# Antibody variants against MJ0789

The target is the uncharacterized protein MJ0789 of *Methanocaldococcus jannaschii*.

Target sequence, whose residues carry no prefix: MKVKIDYDYENDNLLVYKEGAKSKKTLDLDDILIDFDENGDVVGIEILNASKLFNVDKYDLLKNLIKFEAVGKITKDLITLNIKLYLLRRKKEIIKESVVKGLNTIGLKEGEVVIG

Starting antibody Fv, with heavy (H:) and light (L:) chains each numbered sequentially: VH: EVQLVQSGAEVKKPGSSVKVSCKASGGTFRNYAYSWVRQAPGQGLEWMGGISPVFGTINYAQKFQGRVTITADESTSTAYMELSSLRSEDTAVYYCARSLLALFSDSKDYGSWGQGTLVTVSS VL: NFMLTQPHSVSESPGKTVTISCTRSSGSIGFYYVYWYQQRPGSAPTTVIYRDSNRQSGVPDRFSGSIDSSSNSASLTISGLKTEDEADYYCQSTKEGYTYWVFGGGTKLTVL

Predicted starting complex, target first:
């Protein structure tokens, strides 16, 4: 399955997903929705209000976004995500970061993981 | 595809050190945690320690604390284990193993093992 | 820290089903993933089950893994036993994600 990055300019939503994959359950971290398949692998990540979350122009998300990286620290109760967006402006790489925290509502296993 | 290739067998004298390498191929190095596991003749698997390169997390089994050093070199995709103050009971096959810690990955290797490195400690 | 307890040996006839247990001594087995490894004599271990119940690529569907939270244990089940399944089987779980491992003592499976 191919990974796609789609930015919905009108709604300011950034979607990173495996095309054709089926979601079985969703983790809601307010600003971020993470979809999991039946095997517990991530198949989709939706970042709400992305321009505000990363303090970046919507046009840059639409035209200049080249890479997404995310890591997580998971405890019984809490999830902390550190997310990096890589933008290419005039052939120069710019990195925008955000930290998102939420509750471990779906019982993800404890540990340090790479989300994307 | 072979995922982990270890350095060759070694014969060592008591009191010396050995450093075993584990070259990873296939998959992104940052997406994995690496463990070192040994197996003495006729015995079960004995965990020595592990490293998560992306987080910089290192854990050692208490039995080996102070004698084992585990490192990773991201530029060469290689994990290392060094065991010092060798004794005859350290004679074993030393394995590296990795576990996929990425949840959003195209990798089909969720966990694999190296071929093993025989370390013989004899006087 | 914790221990994983496996039976020392199990045996069963070809075509039958065997289950190998793996009991965690402290902490909930459900908070961390369980892996199962197969080791034939003279060979390196290979991964059979990852993340509790998922088969590694190339592993036949007659191998399955499960978790029983009430007994704080994991199980490897092999149906339709073949002589090639004769091997040592190890369970493994973690603490702190993927960098602190604990192995079970291993189970010798004899098929005959």
């Amino acid at each position: 399955m191919k990974v796609k990055i789609d930015y919905d300019y009108e709604n300011d939503n950034l979607l990173v997903y495996k095309e054709g994959a089926k979601s079985k359950k969703t983790l809601d971290l307010d600003d971020i929705l993470i979809d999991f398949d039946e095997n517990g692998d991530v198949v989709g990540i939706e970042i709400l209000n992305a321009s505000k979350l990363f303090n970046v122009d919507k046009y840059d998300l639409l035209k200049n976004l080249i890479k997404f990286e995310a890591v997580g620290k998971i405890t019984k109760d809490l999830i902390t995500l550190n997310i990096k967006l890589y933008l290419l402006r005039r052939k120069k790489e710019i990195i925008k970061e955000s930290v998102v925290k939420g509750l471990n509502t779906i019982g993800l296993k404890e540990g340090e993981v790479v989300i994307g | 595809e072979v995922q982990l290739v270890q350095s060759g067998a070694e014969v060592k004298k008591p009191g010396s050190s050995v450093k075993v390498s584990c070259k990873a191929s296939g998959g992104t190095f940052r997406n994995y945690a690496y463990s070192w596991v040994r197996q003495a003749p006729g015995q079960g698997l004995e965990w020595m320690g592990g490293i998560s390169p992306v987080f910089g997390t290192i854990n050692y089994a208490q039995k080996f604390q102070g004698r084992v050093t585990i490192t990773a070199d991201e530029s060469t995709s290689t994990a290392y284990m060094e065991l010092s103050s060798l004794r005859s009971e350290d004679t074993a096959v030393y394995y590296c193993a990795r576990s996929l810690l990425a949840l959003f990955s195209d990798s089909k290797d969720y966990g694999s093992w190296g071929q093993g490195t025989l370390v013989t400690v004899s006087s | 820290n914790f221990m994983l307890t496996q039976p020392h040996s199990v045996s069963e006839s070809p075509g039958k089903t065997v289950t190998i247990s793996c009991t965690r001594s402290s902490g909930s087995i459900g908070f961390y993933y369980v892996y199962w490894y197969q080791q034939r004599p003279g060979s390196a271990p290979t991964t059979v089950i990852y993340r509790d119940s998922n088969r590694q690529s190339g592993v036949p569907d007659r191998f399955s893994g499960s978790i029983d939270s009430s007994s704080n244990s994991a199980s490897l089940t092999i149906s339709g036993l073949k002589t090639e399944d004769e091997a040592d089987y190890y369970c493994q779980s973690t603490k702190e994600g993927y960098t602190y491992w604990v192995f079970g003592g291993g189970t010798k499976l004899t098929v005959l």

All structures and outcomes here are computed predictions, with nothing measured in a laboratory.

## Trial 1: H:p.Phe104Leu

In CDR-H3, H:Phe104 lies against Val3, Val16, Tyr17, Lys18, Val42, Val43, Ile45 and Gly116. Changing it to leucine probably impairs predicted binding slightly, so the starting design stays.

Leucine keeps most of these contacts but misses Tyr17, and the neighbouring backbone hydrogen bonds from H:Leu103 to Val42 and H:Ser105 to Lys18 disappear. The shorter, branched side chain may fit this largely nonpolar pocket less well.

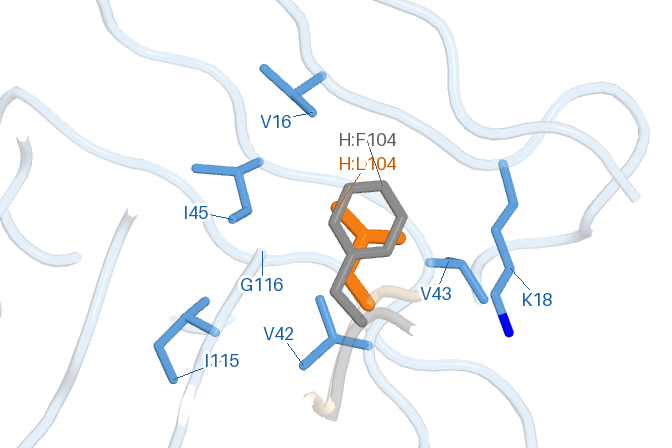
H:p.Phe104Leu, with the old side chain gray, the new one orange, and target residues including Val16, Val42 and Ile45 blue. Here and below, any dashes link polar atoms that lie close in one sampled model; some don't hold up in repeat predictions, and the text doesn't count them.

## Trial 2: H:p.Leu101Phe and L:p.Tyr33Gly

H:Leu101 of CDR-H3 touches Val113 and Val114, bonding to the latter's backbone, while L:Tyr33 of CDR-L1 rests against Lys109. Following both mutations, the antibody is predicted to bind far less tightly, and neither is kept.

The complex cannot be modelled reliably. Crowding by the new ring or loss of the tyrosine could be responsible.

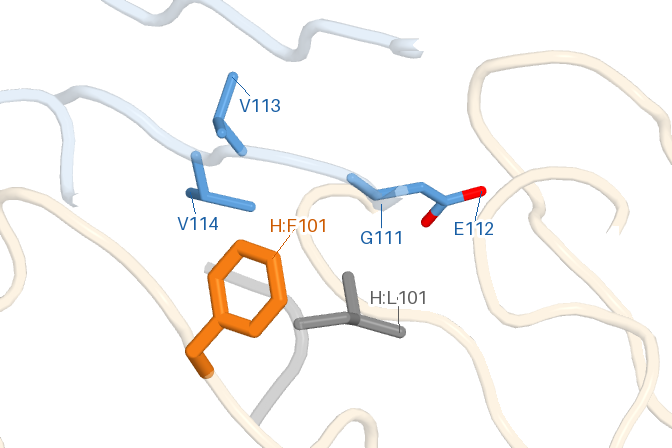
H:p.Leu101Phe with target residues Gly111 to Val114.

## Trial 3: H:p.Phe55Asn

H:Phe55 of CDR-H2 covers Val71, Glu112 and Val113. Modelling suggests that asparagine here greatly hinders recognition, and it is discarded.

No dependable binding geometry emerges. A small polar amide is presumably a poor substitute for a ring lying across two valines.

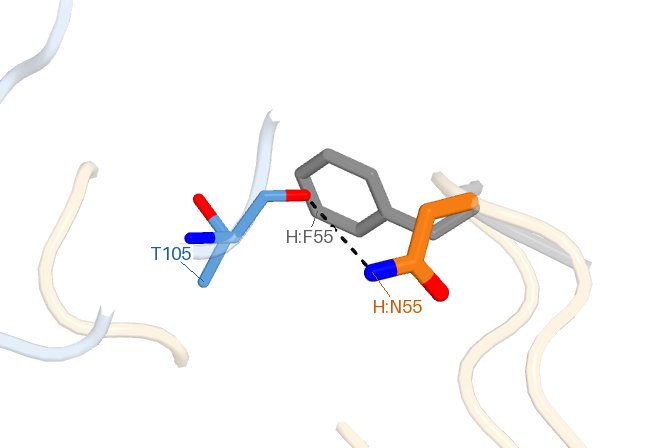
H:p.Phe55Asn with target Thr105, the old binder superimposed on the new pose.

## Trial 4: L:p.Tyr33Trp

Tryptophan replaces L:Tyr33, the ring beside Lys109. This variant is expected to be far less able to bind, and is dropped.

Tryptophan still touches Lys109, but H:Leu101 loses its contacts with Val113 and Val114, including the backbone bond. Despite gains elsewhere, the wider ring may shift how the antibody sits.

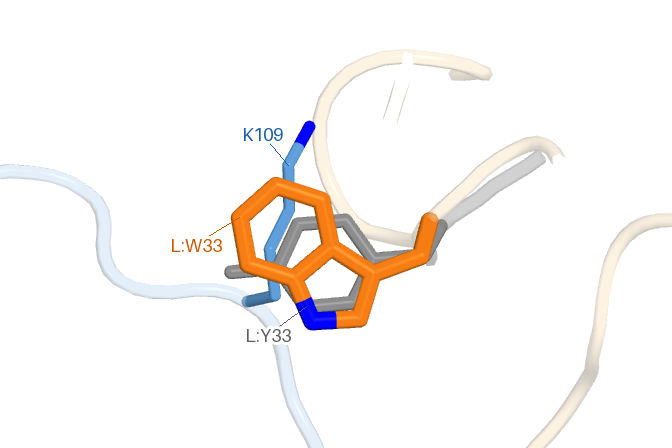
L:p.Tyr33Trp with target Lys109.

## Trial 5: H:p.Ala102Phe and H:p.Asp106Glu

Within CDR-H3, H:Ala102 sits against Val114, and H:Asp106 grazes Met1, Val3 and Lys18. Enlarging both probably impairs predicted binding severely, so the starting design remains.

The modelled placement is too uncertain to give contacts. Phenylalanine may overfill the space alanine occupied, although the glutamate could contribute.

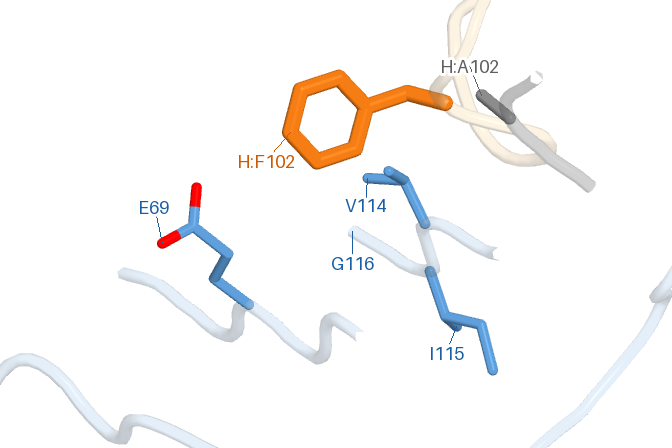
H:p.Ala102Phe with target Glu69, Val114, Ile115 and Gly116.

## Trial 6: H:p.Phe104Met and L:p.Phe31Asn

H:Phe104 occupies the valine-rich pocket, while L:Phe31 of CDR-L1 touches Lys76 and bonds backbone to backbone with Glu110. Following these mutations, the antibody is predicted to bind more tightly, becoming the best design so far.

Methionine retains the valine contacts, giving up Tyr17 and Gly116 and adding Gly44. Asparagine loses Lys76 but preserves the backbone bond. A flexible nonpolar chain may suit the pocket, but neither mutation can be credited alone.

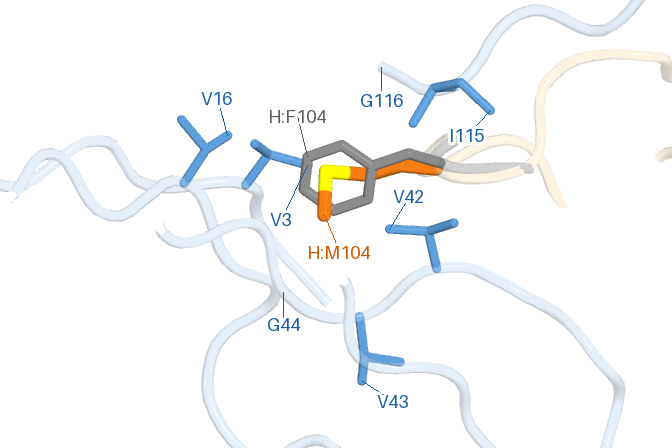
H:p.Phe104Met with target residues including Val3, Val16, Val42, Val43 and Gly44.

## Trial 7: L:p.Glu96Gly

L:Glu96 of CDR-L3 has no consistent target contact. Modelling suggests that glycine leaves recognition about the same, and it is not adopted.

Glycine only brushes Gly111, so the deleted side chain apparently contributes little.

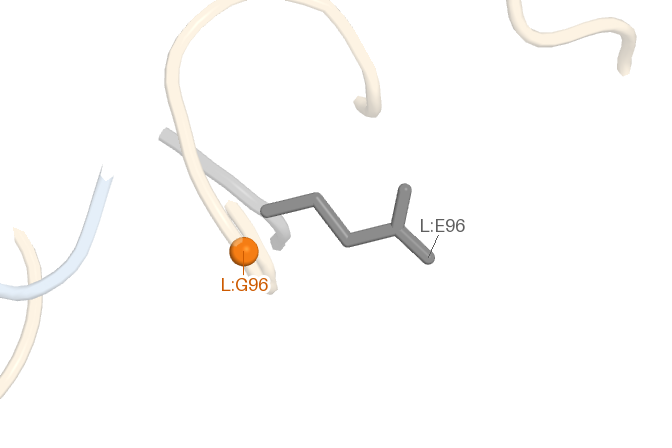
L:p.Glu96Gly, with no target residue near enough to draw.

## Trial 8: L:p.Asn54Leu

L:Asn54 of CDR-L2 just reaches Asn39, in a target loop. The leucine variant is expected to be better able to bind, and is carried forward.

Leucine settles against Asn39, while H:Tyr110 loses its hydrogen bond to Asp41. Closer packing, possible even against a polar residue, may outweigh that loss.

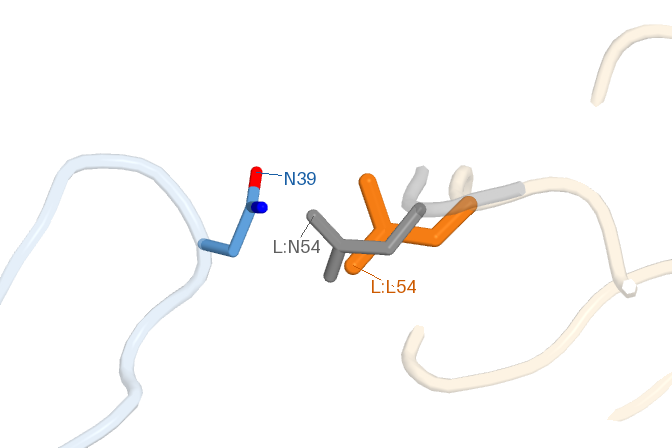
L:p.Asn54Leu with target Asn39.

## Trial 9: L:p.Tyr32Ser

L:Tyr32 of CDR-L1 lies against Glu110 and hydrogen-bonds to it. Serine probably makes little difference to predicted binding, and tyrosine stays.

Serine merely skims Lys109, and L:Asn31 also loses contacts with Glu110. New interactions may compensate: L:Glu96 meets Glu110, H:Thr57 presses against Glu112, and L:Tyr98 bonds to the Ile74 backbone.

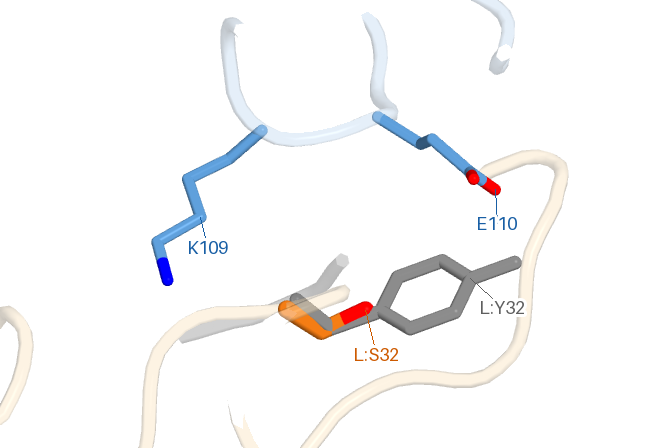
L:p.Tyr32Ser with target Lys109 and Glu110.

## Trial 10: L:p.Glu96Gly

L:Glu96, still without a steady partner, again becomes glycine, now alongside L:Leu54. Following this mutation, the antibody is predicted to bind about as tightly as the best design so far, which stands.

Glycine again grazes Gly111. Heavy-chain gains at Val114, Ile115 and Asp41 may offset contacts lost between L:Asn31 and Glu110.

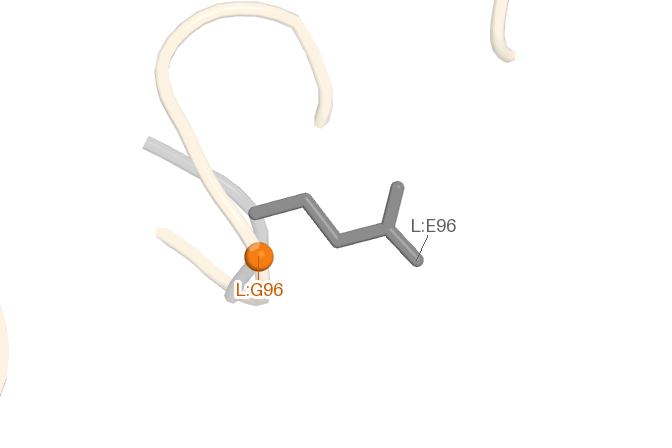
L:p.Glu96Gly, with no target residue within drawing distance.

## Trial 11: H:p.Leu103Trp and L:p.Tyr33Glu

H:Leu103 of CDR-H3 touches Val42 and Val113 and pairs with the backbones of Val42 and Val114; L:Tyr33 flanks Lys109. Modelling suggests that the two mutations hinder recognition, and both are discarded.

Tryptophan keeps both backbone bonds and also reaches Phe36, Ile74, Leu108 and Ile115. Glutamate scarcely meets Lys109 despite their opposite charges, and L:Gly30 and L:Asn31 lose their bonds to Lys109 and Glu110. Loosening CDR-L1 may outweigh the added packing, though the effects cannot be separated.

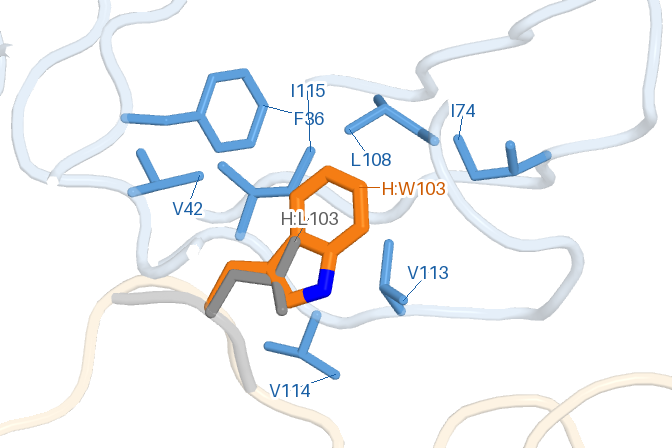
H:p.Leu103Trp with target residues including Phe36, Val42, Ile74 and Leu108.

## Trial 12: H:p.Phe55Trp and L:p.Tyr32Arg

H:Phe55 covers Val71, Glu112 and Val113, and L:Tyr32 bonds to Glu110. The double variant is expected to be far less able to bind, and is dropped.

Tryptophan adds Gly72 and Lys73 and trades packing against Val113 for a bond to its backbone. Arginine touches Glu110 without a salt bridge, and L:Asn31 loses its hold there. Disruption around Glu110 is a plausible cause, but either mutation could be responsible.

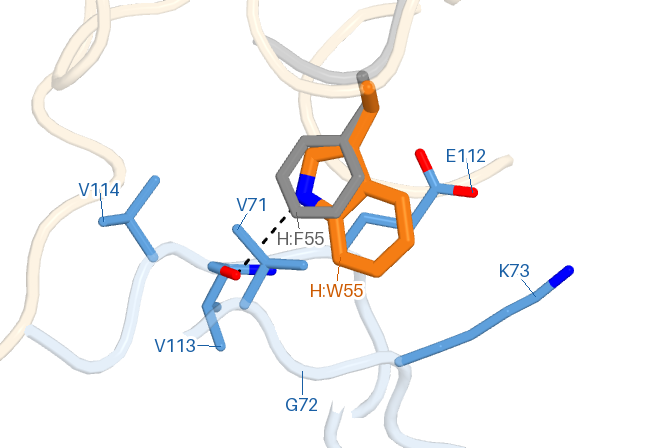
H:p.Phe55Trp with target residues Val71 to Lys73 and Glu112 to Val114.

## Trial 13: H:p.Met104Asp and L:p.Gly97Lys

H:Met104 fills the valine-rich pocket, and L:Gly97 of CDR-L3 brushes Glu110 and Gly111. Introducing these two charges probably impairs predicted binding, and neither is kept.

Aspartate leaves the valines for Met1 and Ile115, with hydrogen bonds to Lys18 and Gly116; lysine finds no steady partner. The cost of burying a carboxylate may explain the vacated pocket, though its effect is not isolated.

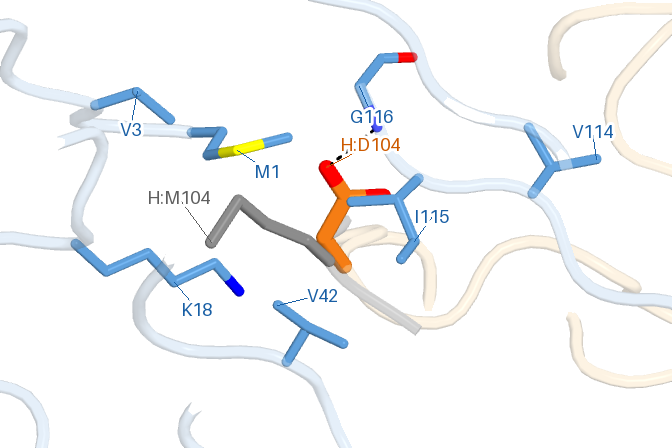
H:p.Met104Asp with target residues including Met1, Lys18, Ile115 and Gly116.

## Trial 14: H:p.Leu103His

Histidine replaces H:Leu103, which lies against Val42 and Val113. Following this mutation, the antibody is predicted to bind far less tightly, so leucine stays.

Histidine keeps the backbone bond to Val42 but loses the packing, and both it and H:Leu101 lose their bonds to Val114. A polar ring in these nonpolar surroundings seems to unseat the loop from the target strand.

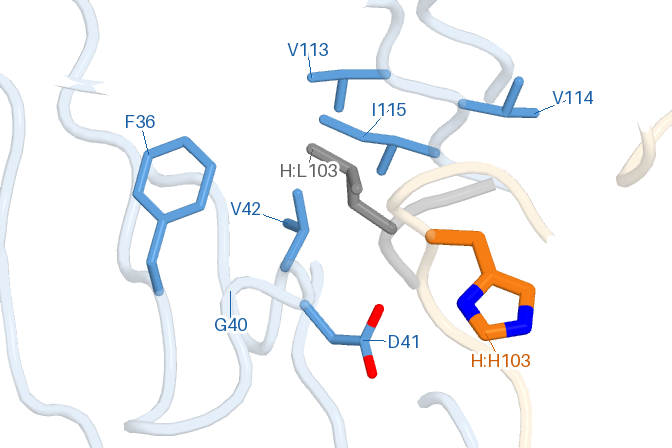
H:p.Leu103His with target residues including Phe36, Val42, Val113 and Val114.

## Trial 15: H:p.Tyr110His

H:Tyr110 of CDR-H3 now makes only glancing contact with Asp41. Modelling suggests that histidine slightly enhances recognition, and it joins the best design so far.

Histidine has no consistent target contact, and L:Asn31 loses some interactions with Glu110. The contacts do not explain the gain.

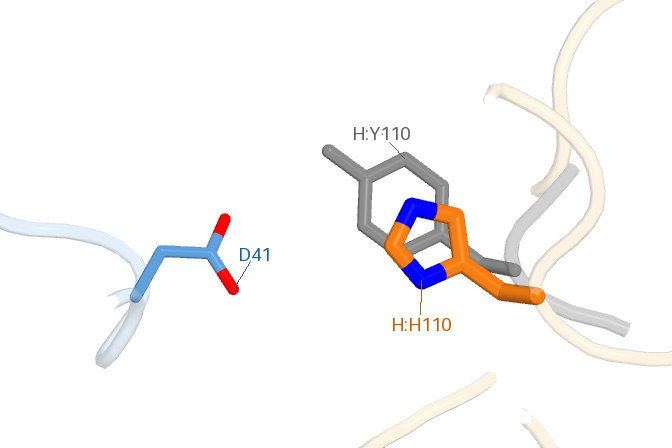
H:p.Tyr110His with target Asp41.

## Trial 16: L:p.Arg51His

L:Arg51 of CDR-L2 forms a salt bridge with Asp41. The histidine variant is expected to be far less able to bind, and is discarded.

Shorter and mostly neutral, histidine hardly reaches Asp41. L:Leu54 also loses its packing against Asn39, and H:Leu103 its bond to Val42, suggesting that the salt bridge steadies the antibody along this whole target loop.

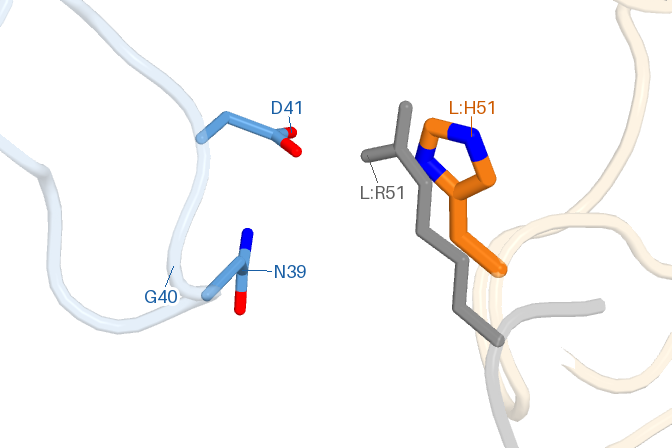
L:p.Arg51His with target Asn39, Gly40 and Asp41.

## Trial 17: H:p.Met104Ser

H:Met104 contacts Val3, Val16, Tyr17, Lys18, Val42 and Val43. Serine probably impairs predicted binding severely, so methionine stays.

Serine instead touches Ile115 and bonds to the backbones of Val114 and Gly116, while H:Leu101 and H:Ala102 lose interactions with Val114. It appears too small and polar to fill the pocket, and its hydrogen bonds do not seem to compensate.

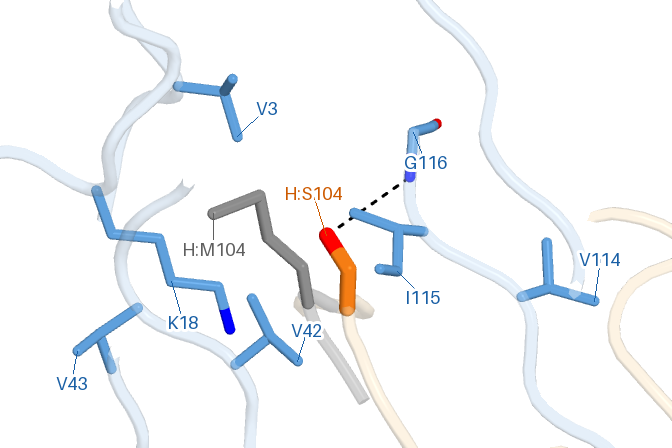
H:p.Met104Ser with target residues including Val3, Val42, Val43 and Ile115.

## The design and the target's preferences

The overall best design combines H:p.Phe104Met, H:p.Tyr110His, L:p.Phe31Asn and L:p.Asn54Leu. Its interface is confidently modelled, and it is predicted to bind far better than the start.

Its sequence: VH: EVQLVQSGAEVKKPGSSVKVSCKASGGTFRNYAYSWVRQAPGQGLEWMGGISPVFGTINYAQKFQGRVTITADESTSTAYMELSSLRSEDTAVYYCARSLLALMSDSKDHGSWGQGTLVTVSS VL: NFMLTQPHSVSESPGKTVTISCTRSSGSIGNYYVYWYQQRPGSAPTTVIYRDSLRQSGVPDRFSGSIDSSSNSASLTISGLKTEDEADYYCQSTKEGYTYWVFGGGTKLTVL

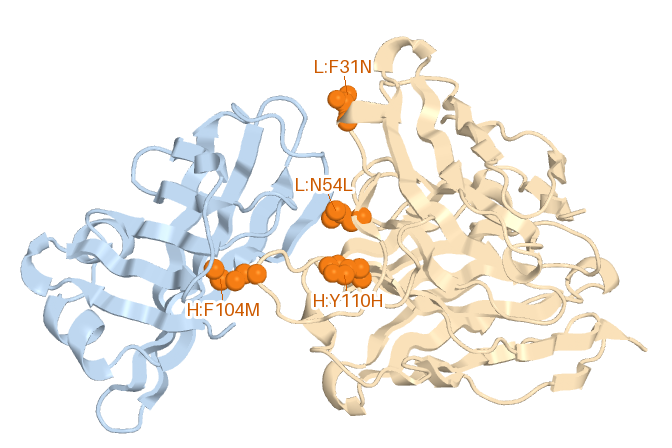
The whole complex, with the target pale blue, the binder pale orange, and side chains that differ from the start as orange spheres.

The predictions favor a nonpolar CDR-H3 core whose backbone pairs with Val42 and Val114. H:104 needs a substantial hydrophobic side chain, such as methionine or phenylalanine, with leucine slightly behind phenylalanine. Leucine suits H:103, and phenylalanine at H:55 covers Val71 and Val113. Around this core, they favor L:Arg51 paired with Asp41, leucine at L:54 against Asn39, and tyrosine at L:33 beside Lys109, which also forms a salt bridge with L:Asp52. Smaller residues are tolerated at L:32 and L:96.

They disfavor polar replacements at H:55, H:103 and H:104, tryptophan at L:33, and loss of the Asp41 salt bridge. Added bulk at H:101 or H:102 is also suspect, though tested only in paired mutations. Extra contacts in one place are best judged against the backbone hydrogen bonds they may cost elsewhere.